Target, major tail protein (possibly a single domain of it): MAKVFNVYKKDGSKVLTEVTSPAKITGLLADKTYPKGEFQVSAIEEGKAESEKVDIPEFKTQALIVDPPVEPSETA

Starting binder, a nanobody: QVQLVESGGGLVQAGGSLRLSCAASGSISNIIEMGWYRQAPGKQRELVAAIYSSGTARYADSVKGRFTISRDNAKNTVYLQMNSLKPGDTAVYYCNLLRTRDSTLNEYWGQGTQVTVSS

Modelled complex:
Amino acid sequence: MAKVFNVYKKDGSKVLTEVTSPAKITGLLADKTYPKGEFQVSAIEEGKAESEKVDIPEFKTQALIVDPPVEPSETA
Amino acid sequence: QVQLVESGGGLVQAGGSLRLSCAASGSISNIIEMGWYRQAPGKQRELVAAIYSSGTARYADSVKGRFTISRDNAKNTVYLQMNSLKPGDTAVYYCNLLRTRDSTLNEYWGQGTQVTVSS
């Protein structure tokens, strides 16, 4: 019943297969802008053929919020 | 967070017209597409129409030539103009939005609006 998605790189390789939302595209650099069309998405409704691929618009990954190593205590 | 607010549903006679609206609120960037789905009792939900961020639209075969999807980018609002309505168009119509946030695909659904087409 749930709509699922495939995510592709522009070279046609599939990087996510039949995932549900929310779905994280892994292996990306933090704080990086990925141009329109670097990734593409298609949808599959239950019982339907896979839709055409559609370019994902330009997006920017979050900067890493790097927590320092856990210390035994914090000063007040 | 994205919220979708639908309006424009109702009761209409066959051959009539309705215009659905869906406004997206919140911090909205990186929209891939917005669209309309519908579900009649006892049936699977089906795509009715979708419009990509580019402005290109696609339609289910059953509504081609009768329905027109459009988008107001400044308001993040999508519209569905439904003409020549048939009893078979009776369904709950849901707004849908797909976007990326960070590297994550997010899909959002509205609460739905009832469209009833009487003969």
């Amino acid at each position: 019943m749930a709509k699922v998605f495939n995510v592709y790189k522009k070279d046609g390789s599939k990087v996510l297969t039949e995932v549900t939302s929310p779905a994280k595209i892994t292996g990306l650099l933090a704080d990086k802008t990925y141009p329109k069309g670097e990734f593409q998405v298609s949808a599959i409704e239950e019982g339907k053929a896979e839709s055409e691929k559609v370019d994902i618009p330009e997006f920017k990954t979050q900067a890493l919020i790097v927590d320092p190593p856990v210390e035994p205590s914090e000063t007040a | 967070q994205v919220q979708l607010v639908e309006s424009g549903g109702g009761l209409v006679q066959a051959g009539g017209s309705l215009r659905l609206s869906c406004a997206a609120s919140g911090s909205i960037s990186n929209i891939i597409e917005m669209g309309w789905y519908r579900q009649a009792p006892g049936k699977q939900r089906e795509l009715v129409a979708a419009i990509y961020s580019s402005g290109t639209a696609r339609y289910a075969d059953s509504v081609k030539g009768r329905f027109t999807i459009s988008r107001d980018n400044a308001k993040n609002t999508v519209y569905l103009q439904m003409n020549s309505l048939k009893p078979g168009d009776t369904a709950v119509y849901y707004c849908n939005l797909l976007r990326t946030r960070d590297s994550t695909l997010n899909e959002y659904w509205g609460q739905g609006t009832q469209v009833t087409v009487s003969s």

The site on the target combined a hydrophobic patch (Phe5, Val41, Ile56, Pro57, Phe59) with loop backbone at Ala23 and Ile25 and polar residues such as Lys3 and Gln62. The binder's CDR3 loop hydrogen-bonded along that backbone, with further contacts from CDR1, CDR2 and the framework. Numbering is sequential along each chain and follows no antibody scheme.

Each variant was built on and compared with the best design so far, called the template. All structures and binding effects came from computation, and none was measured.

## Variant 1: positions 32 and 102

Histidine in place of Ile32, with serine in place of Asp102, was predicted to weaken binding greatly. Ile32 had rested against target Val41, Ile56 and Pro57, and Asp102 had hydrogen-bonded to the backbone of target Gln62. The variant could not be placed reliably, so its contacts were unknown.

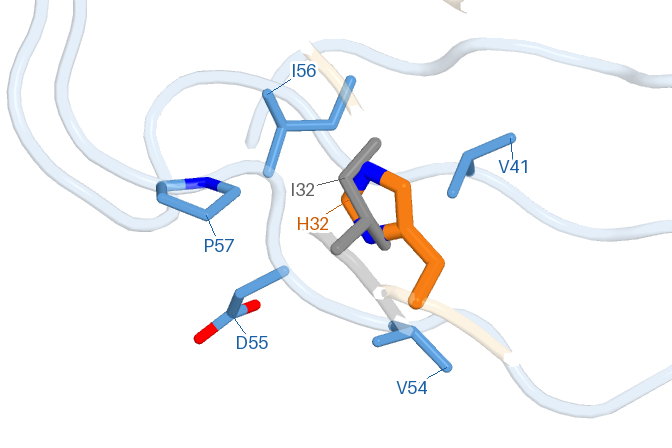
Histidine in place of Ile32 near target Val41, Ile56 and Pro57, with the old side chain gray, the new one orange and target residues blue. Each close-up shows one of several predicted models, with close polar atoms joined by dashes; the description keeps to bonds found in a majority of the models.

## Variant 2: position 105

With phenylalanine in place of Leu105 in CDR3, computed binding went down. The residue kept its backbone bond to target Ala23 and added contacts with Phe5, Val7 and Ala23. However, binder Thr104 and Glu107 lost some packing, and binder Arg58 approached the like charge of target Lys3, suggesting that the bulky ring shifted the interface.

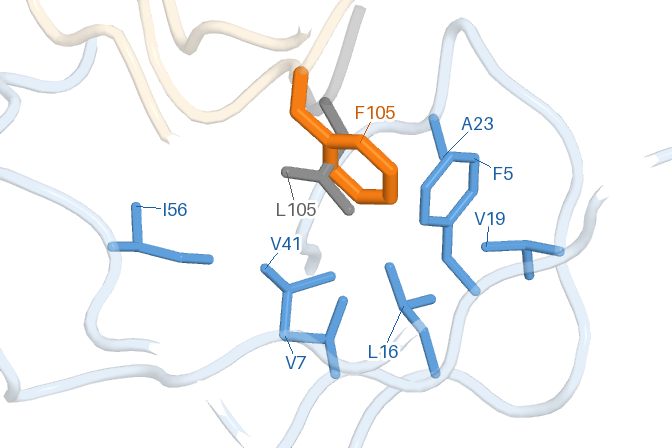
Phenylalanine in place of Leu105, with target Phe5, Val7 and Ala23.

## Variant 3: position 100

Isoleucine in place of Thr100 in CDR3 was predicted to strengthen binding. Threonine had packed against target Ile56 alone, whereas isoleucine also reached Pro57 and Phe59. A larger side chain without a hydroxyl probably suited this nonpolar surface. The variant became the template.

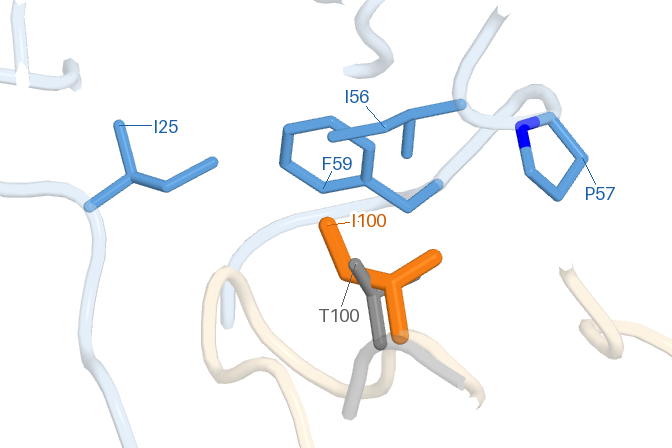
Isoleucine in place of Thr100, with target Ile56, Pro57 and Phe59.

## Variant 4: positions 52 and 103

Glutamate in place of Tyr52 and threonine in place of Ser103 came out ahead in the prediction, and both were carried forward. In CDR2, Glu52 touched target Val54 as tyrosine had. Thr103 kept the backbone bond to target Ile25 and traded a hydrogen bond to Lys24 for packing against Leu28 and Thr61. Its extra methyl group may have helped, but neither change was tested alone.

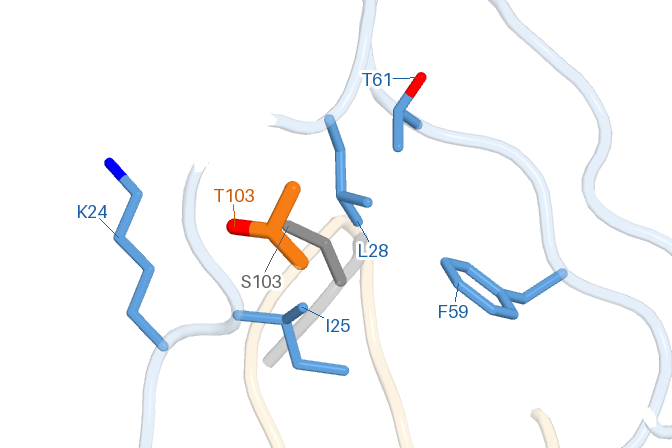
Threonine in place of Ser103, with target Lys24, Ile25, Leu28 and Thr61.

## Variant 5: positions 54 and 107

The predicted effect of glutamate in place of Ser54 and histidine in place of Glu107 was strongly negative. Ser54 in CDR2 had only grazed target Lys36. Glu107 in CDR3 had formed a salt bridge with target Lys3, which histidine cannot replace. That loss was a plausible cause, although no dependable complex emerged to confirm it.

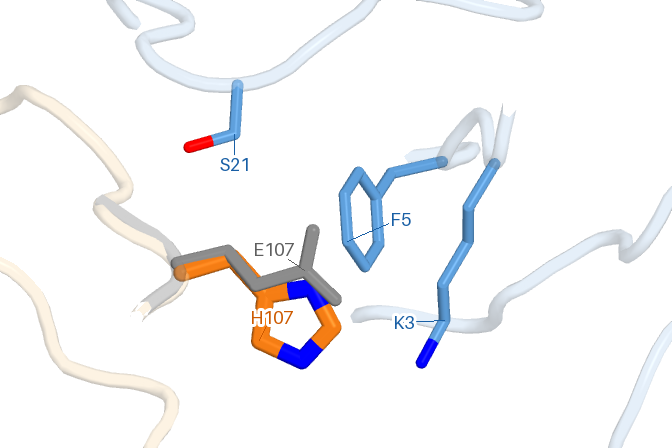
Histidine in place of Glu107, with target Lys3, Phe5 and Ser21.

## Variant 6: positions 52 and 105

Glutamine in place of Glu52, with threonine in place of Leu105, sent computed binding sharply down. Gln52 still touched target Val54, and Thr105 added a hydrogen bond to the backbone of target Ala23. Elsewhere, binder Asn30 and Asp102 lost their bonds to target Glu58 and Gln62. A small polar residue at 105 may have seated the loop differently.

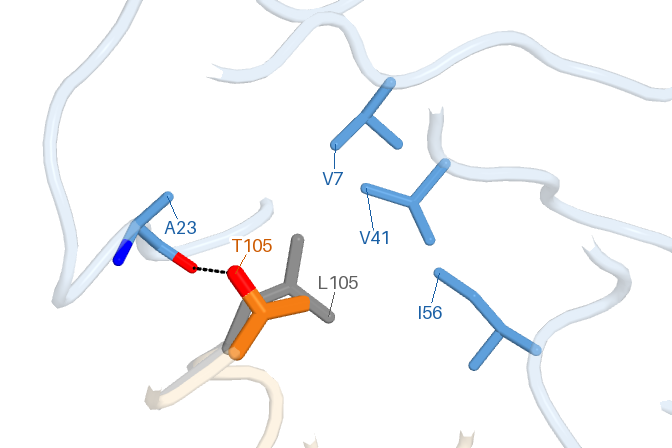
Threonine in place of Leu105, with target Val7, Ala23 and Val41.

## Variant 7: position 32

Arginine in place of Ile32 was predicted to be very harmful, and its bound arrangement remained uncertain. This CDR1 isoleucine had covered target Val41, Ile56 and Pro57. A long, charged side chain probably fitted that hydrophobic surface poorly, since burying an unpaired charge is costly.

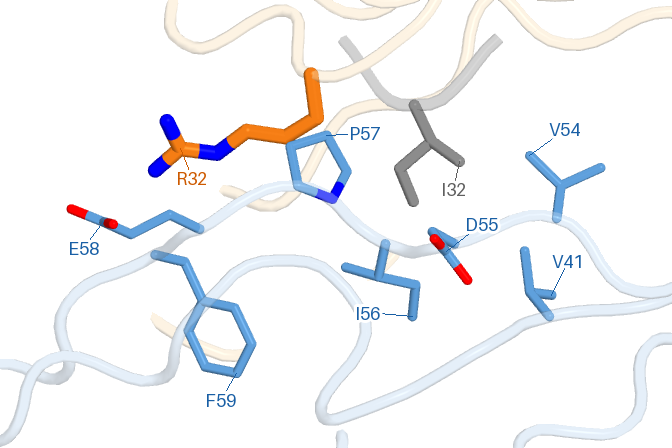
Arginine in place of Ile32, with target Val41, Ile56 and Pro57.

## Variant 8: positions 54 and 105

Aspartate in place of Ser54 and asparagine in place of Leu105 came out far behind in the prediction. No reliable structure showed whether position 105 kept its backbone bond to target Ala23. Because Ser54 had made so little contact, a polar amide beside the hydrophobic patch was the likelier problem, though the added charge could have contributed.

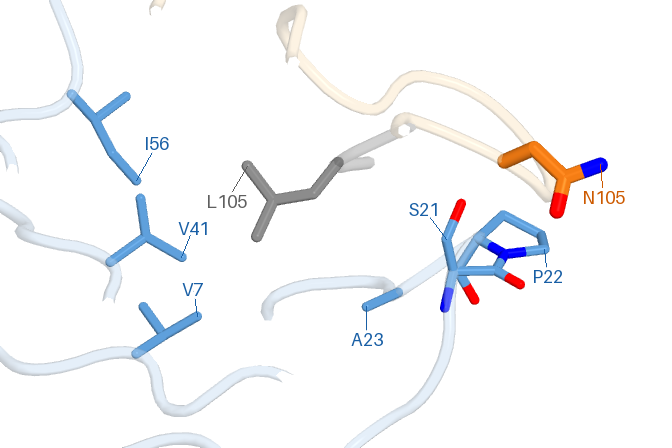
Asparagine in place of Leu105, overlaid on the template's pose, with target Val7, Ala23 and Val41.

## Variant 9: positions 102 and 107

Serine in place of Asp102, with tryptophan in place of Glu107, was predicted to weaken binding severely. The two acidic residues had engaged target Gln62 and Lys3, respectively. Tryptophan offers bulk but no charge to pair with lysine. The complex was too uncertain to reveal new contacts or to apportion the loss.

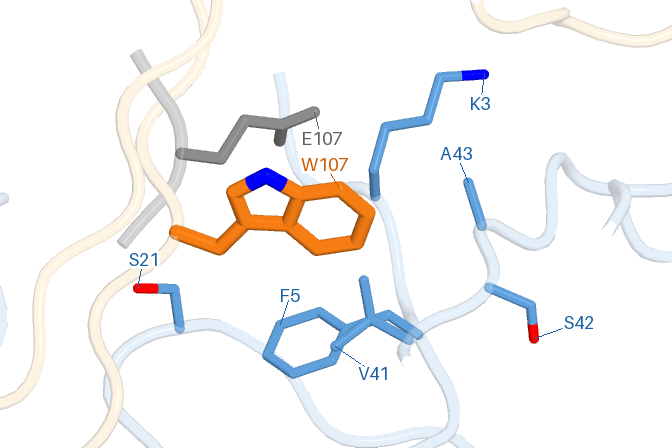
Tryptophan in place of Glu107, with target Lys3, Phe5 and Ser21.

## Variant 10: position 30

Arginine in place of Asn30 in CDR1 had a negative predicted effect. It preserved the hydrogen bond to the backbone of target Glu58 and also lay against that residue, without forming a salt bridge. Meanwhile binder Asp102 let go of target Gln62, which may have outweighed the packing gained here and elsewhere.

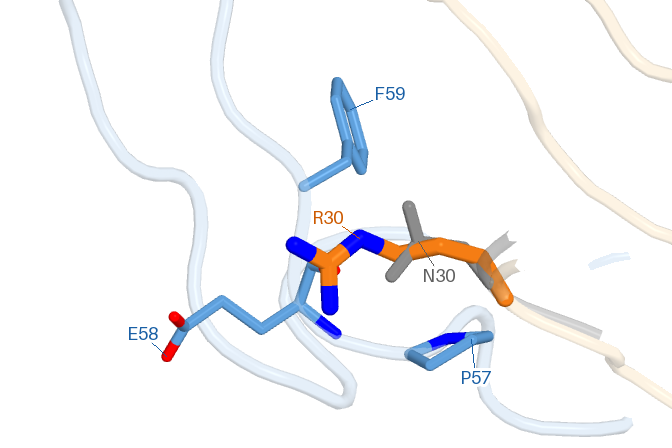
Arginine in place of Asn30, with target Pro57, Glu58 and Phe59.

## Variant 11: position 102

With asparagine in place of Asp102, computed binding fell. Aspartate had packed against target Gln62 and hydrogen-bonded to its backbone, whereas asparagine merely brushed Gln62 and Lys24. As the two are similar in size, the carboxylate, a stronger hydrogen-bond acceptor, probably made the difference.

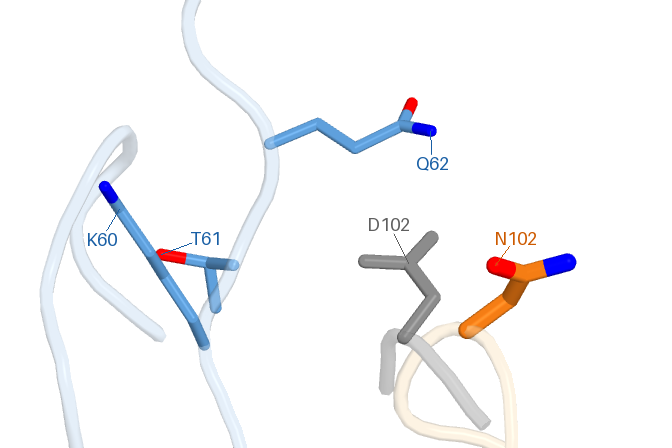
Asparagine in place of Asp102, with target Lys60, Thr61 and Gln62.

## Variant 12: positions 58 and 105

Tyrosine in place of Arg58 and glutamine in place of Leu105 were together predicted to be highly harmful. Arg58 in CDR2 had only skimmed target Ser51, Glu52 and Val54, while Leu105 had paired with the backbone of target Ala23. Polarity at 105 was again a possible cause, but the variant gave no trustworthy structure to inspect.

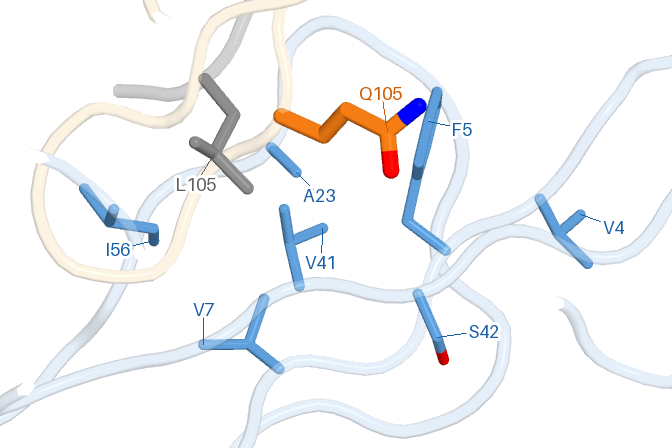
Glutamine in place of Leu105, overlaid on the template's pose, with target Phe5, Ala23 and Val41.

## Variant 13: positions 32 and 105

Arginine in place of both Ile32 and Leu105 came out far behind in the prediction, with no well-defined binding mode. Both original side chains had lain near target Val41 and Ile56, where charges would probably be unwelcome. Arginine at 32 had already caused a large predicted loss alone, so this variant said little about 105.

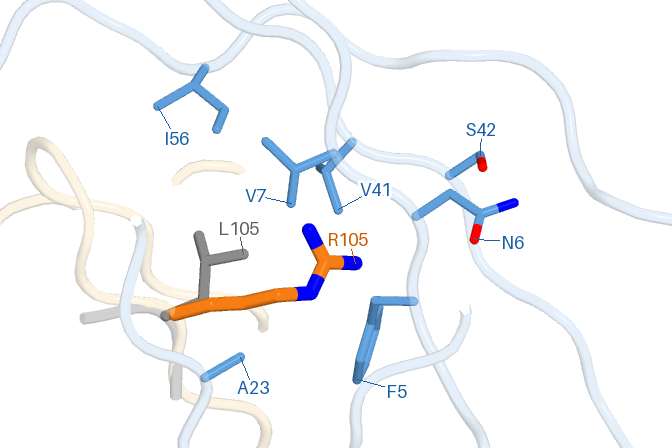
Arginine in place of Leu105, overlaid on the template's pose, with target Val7, Val41 and Ile56.

## Variant 14: positions 102 and 104

Proline in place of Asp102, with isoleucine in place of Thr104, had a large negative predicted effect. Pro102 lay against target Phe59 and Lys60 but lacked the bond to Gln62. Ile104 retained contact with target Pro22 and added Lys24. The extra packing apparently did not offset the lost bond or proline's constraint on the loop.

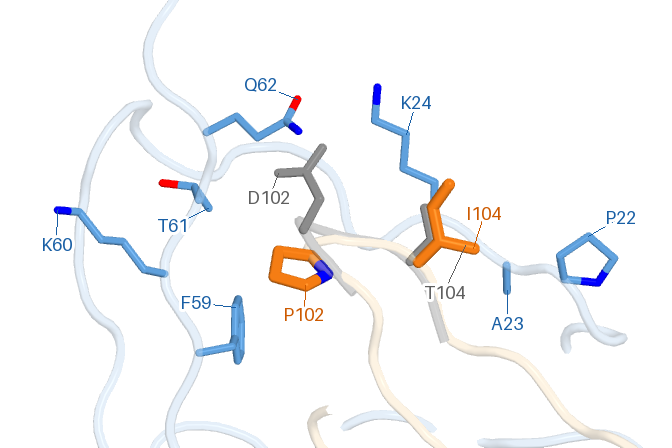
Proline in place of Asp102 and isoleucine in place of Thr104, with target Pro22, Lys24, Phe59, Lys60 and Gln62.

## Variant 15: positions 30 and 105

Serine in place of Asn30 and isoleucine in place of Leu105 were predicted to be helpful as a pair, and both entered the template. Ser30 kept the bond to target Glu58 and gained contact with Pro57. Ile105 kept the bond to target Ala23 and reached Val41. Either added contact could explain the gain, which came despite binder Asn96 losing its hydrogen bond to target Lys3.

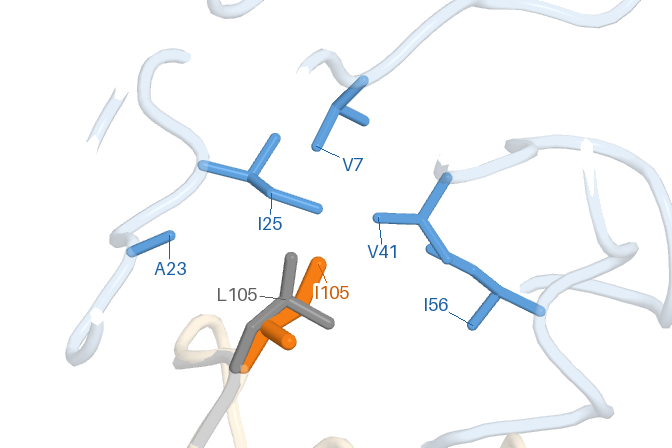
Isoleucine in place of Leu105, with target Ala23, Ile25 and Val41.

## Variant 16: positions 103 and 104

Aspartate in place of Thr103, with isoleucine in place of Thr104, left computed binding about the same, and the template was retained. Asp103 gained a salt bridge with target Lys24 but lost contact with Thr61, while Ile104 added packing against target Lys24. Gains and losses may have cancelled. Tolerance of Ile104 here pointed to proline as the likelier problem in variant 14.

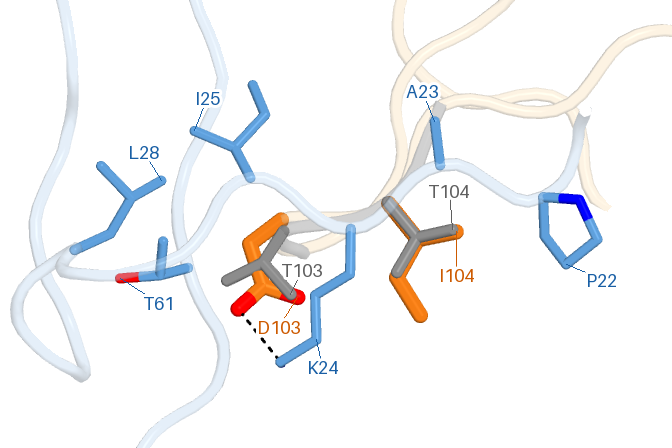
Aspartate in place of Thr103 and isoleucine in place of Thr104, with target Pro22, Lys24, Leu28 and Thr61.

## Variant 17: positions 33 and 52

Arginine in place of Glu33 and tyrosine in place of Glu52 were predicted to weaken binding. Tyr52 kept the contact with target Val54. In CDR1, Glu33 had made little contact, but Arg33 brought a positive charge close to target Lys3, and binder Leu98 and Ile105 came away from target Val41. Repulsion was a plausible cause, although the changes were not separated.

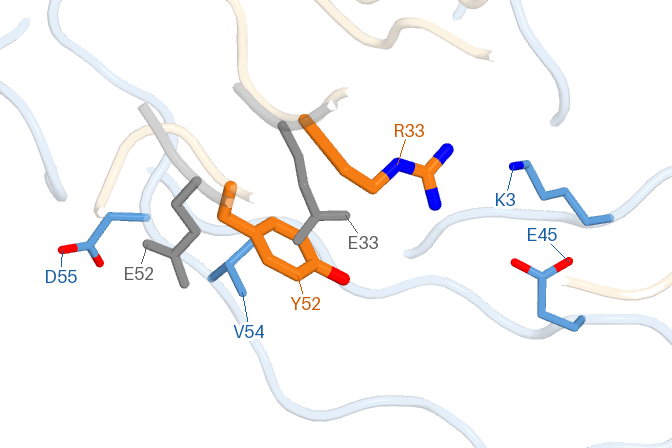
Arginine in place of Glu33 and tyrosine in place of Glu52, with target Lys3, Glu45 and Val54.

## Variant 18: positions 30 and 105

With alanine in place of Ser30 and threonine in place of Ile105, computed binding dropped steeply. Ala30 still touched target Pro57 but had no hydroxyl to bond with Glu58. Thr105 exchanged packing against target Val41 for an extra bond to Ala23. As in variant 6, binder Asp102 lost hold of target Gln62. Both changes may have contributed.

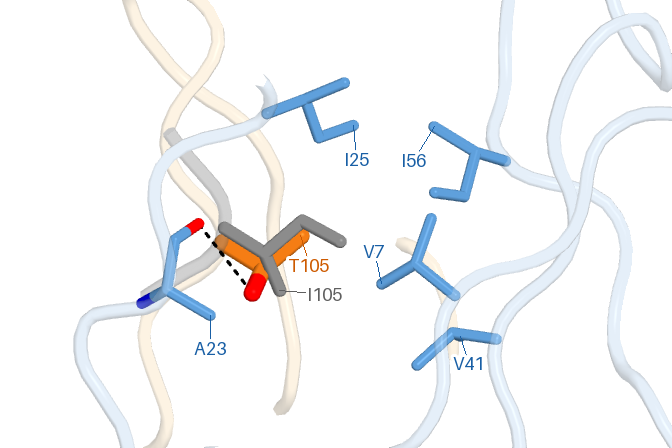
Threonine in place of Ile105, with target Ala23, Ile25 and Val41.

## The final design and the target's preferences

Variant 15 was the best design and came out far ahead of the start in the prediction, with a confidently modelled interface. It carried Ser30, Glu52, Ile100, Thr103 and Ile105 as its changes.

Final sequence: QVQLVESGGGLVQAGGSLRLSCAASGSISSIIEMGWYRQAPGKQRELVAAIESSGTARYADSVKGRFTISRDNAKNTVYLQMNSLKPGDTAVYYCNLLRIRDTTINEYWGQGTQVTVSS

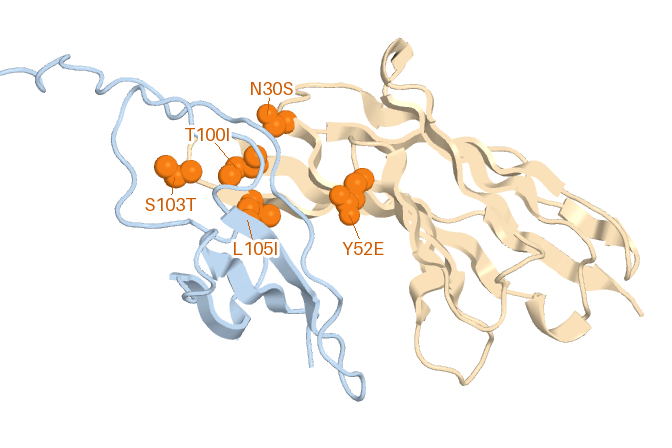
The final complex, with the target pale blue, the binder pale orange and side chains that differ from the start as orange spheres.

The predictions favored aliphatic side chains over the target's hydrophobic patch: isoleucine at binder positions 32, 100 and 105, alongside the unvaried Leu98. The backbone at binder positions 103 and 105 paired with target Ile25 and Ala23. Around this core, the favored design had Asp102 bonded to target Gln62, Glu107 paired with target Lys3, and a small hydrogen-bonding residue at 30 facing target Glu58. Binder positions 103 and 104 appeared more tolerant.

The predictions argued against arginine at binder position 30 or 32, phenylalanine at 105, and loss of the carboxylate at 102. Less directly, because the changes came in pairs, they also disfavored polar residues at 105, replacement of Glu107, and positive charge near target Lys3. Added contacts tended to help only when the hydrogen bonds to the target's backbone survived and the hydrophobic core stayed seated.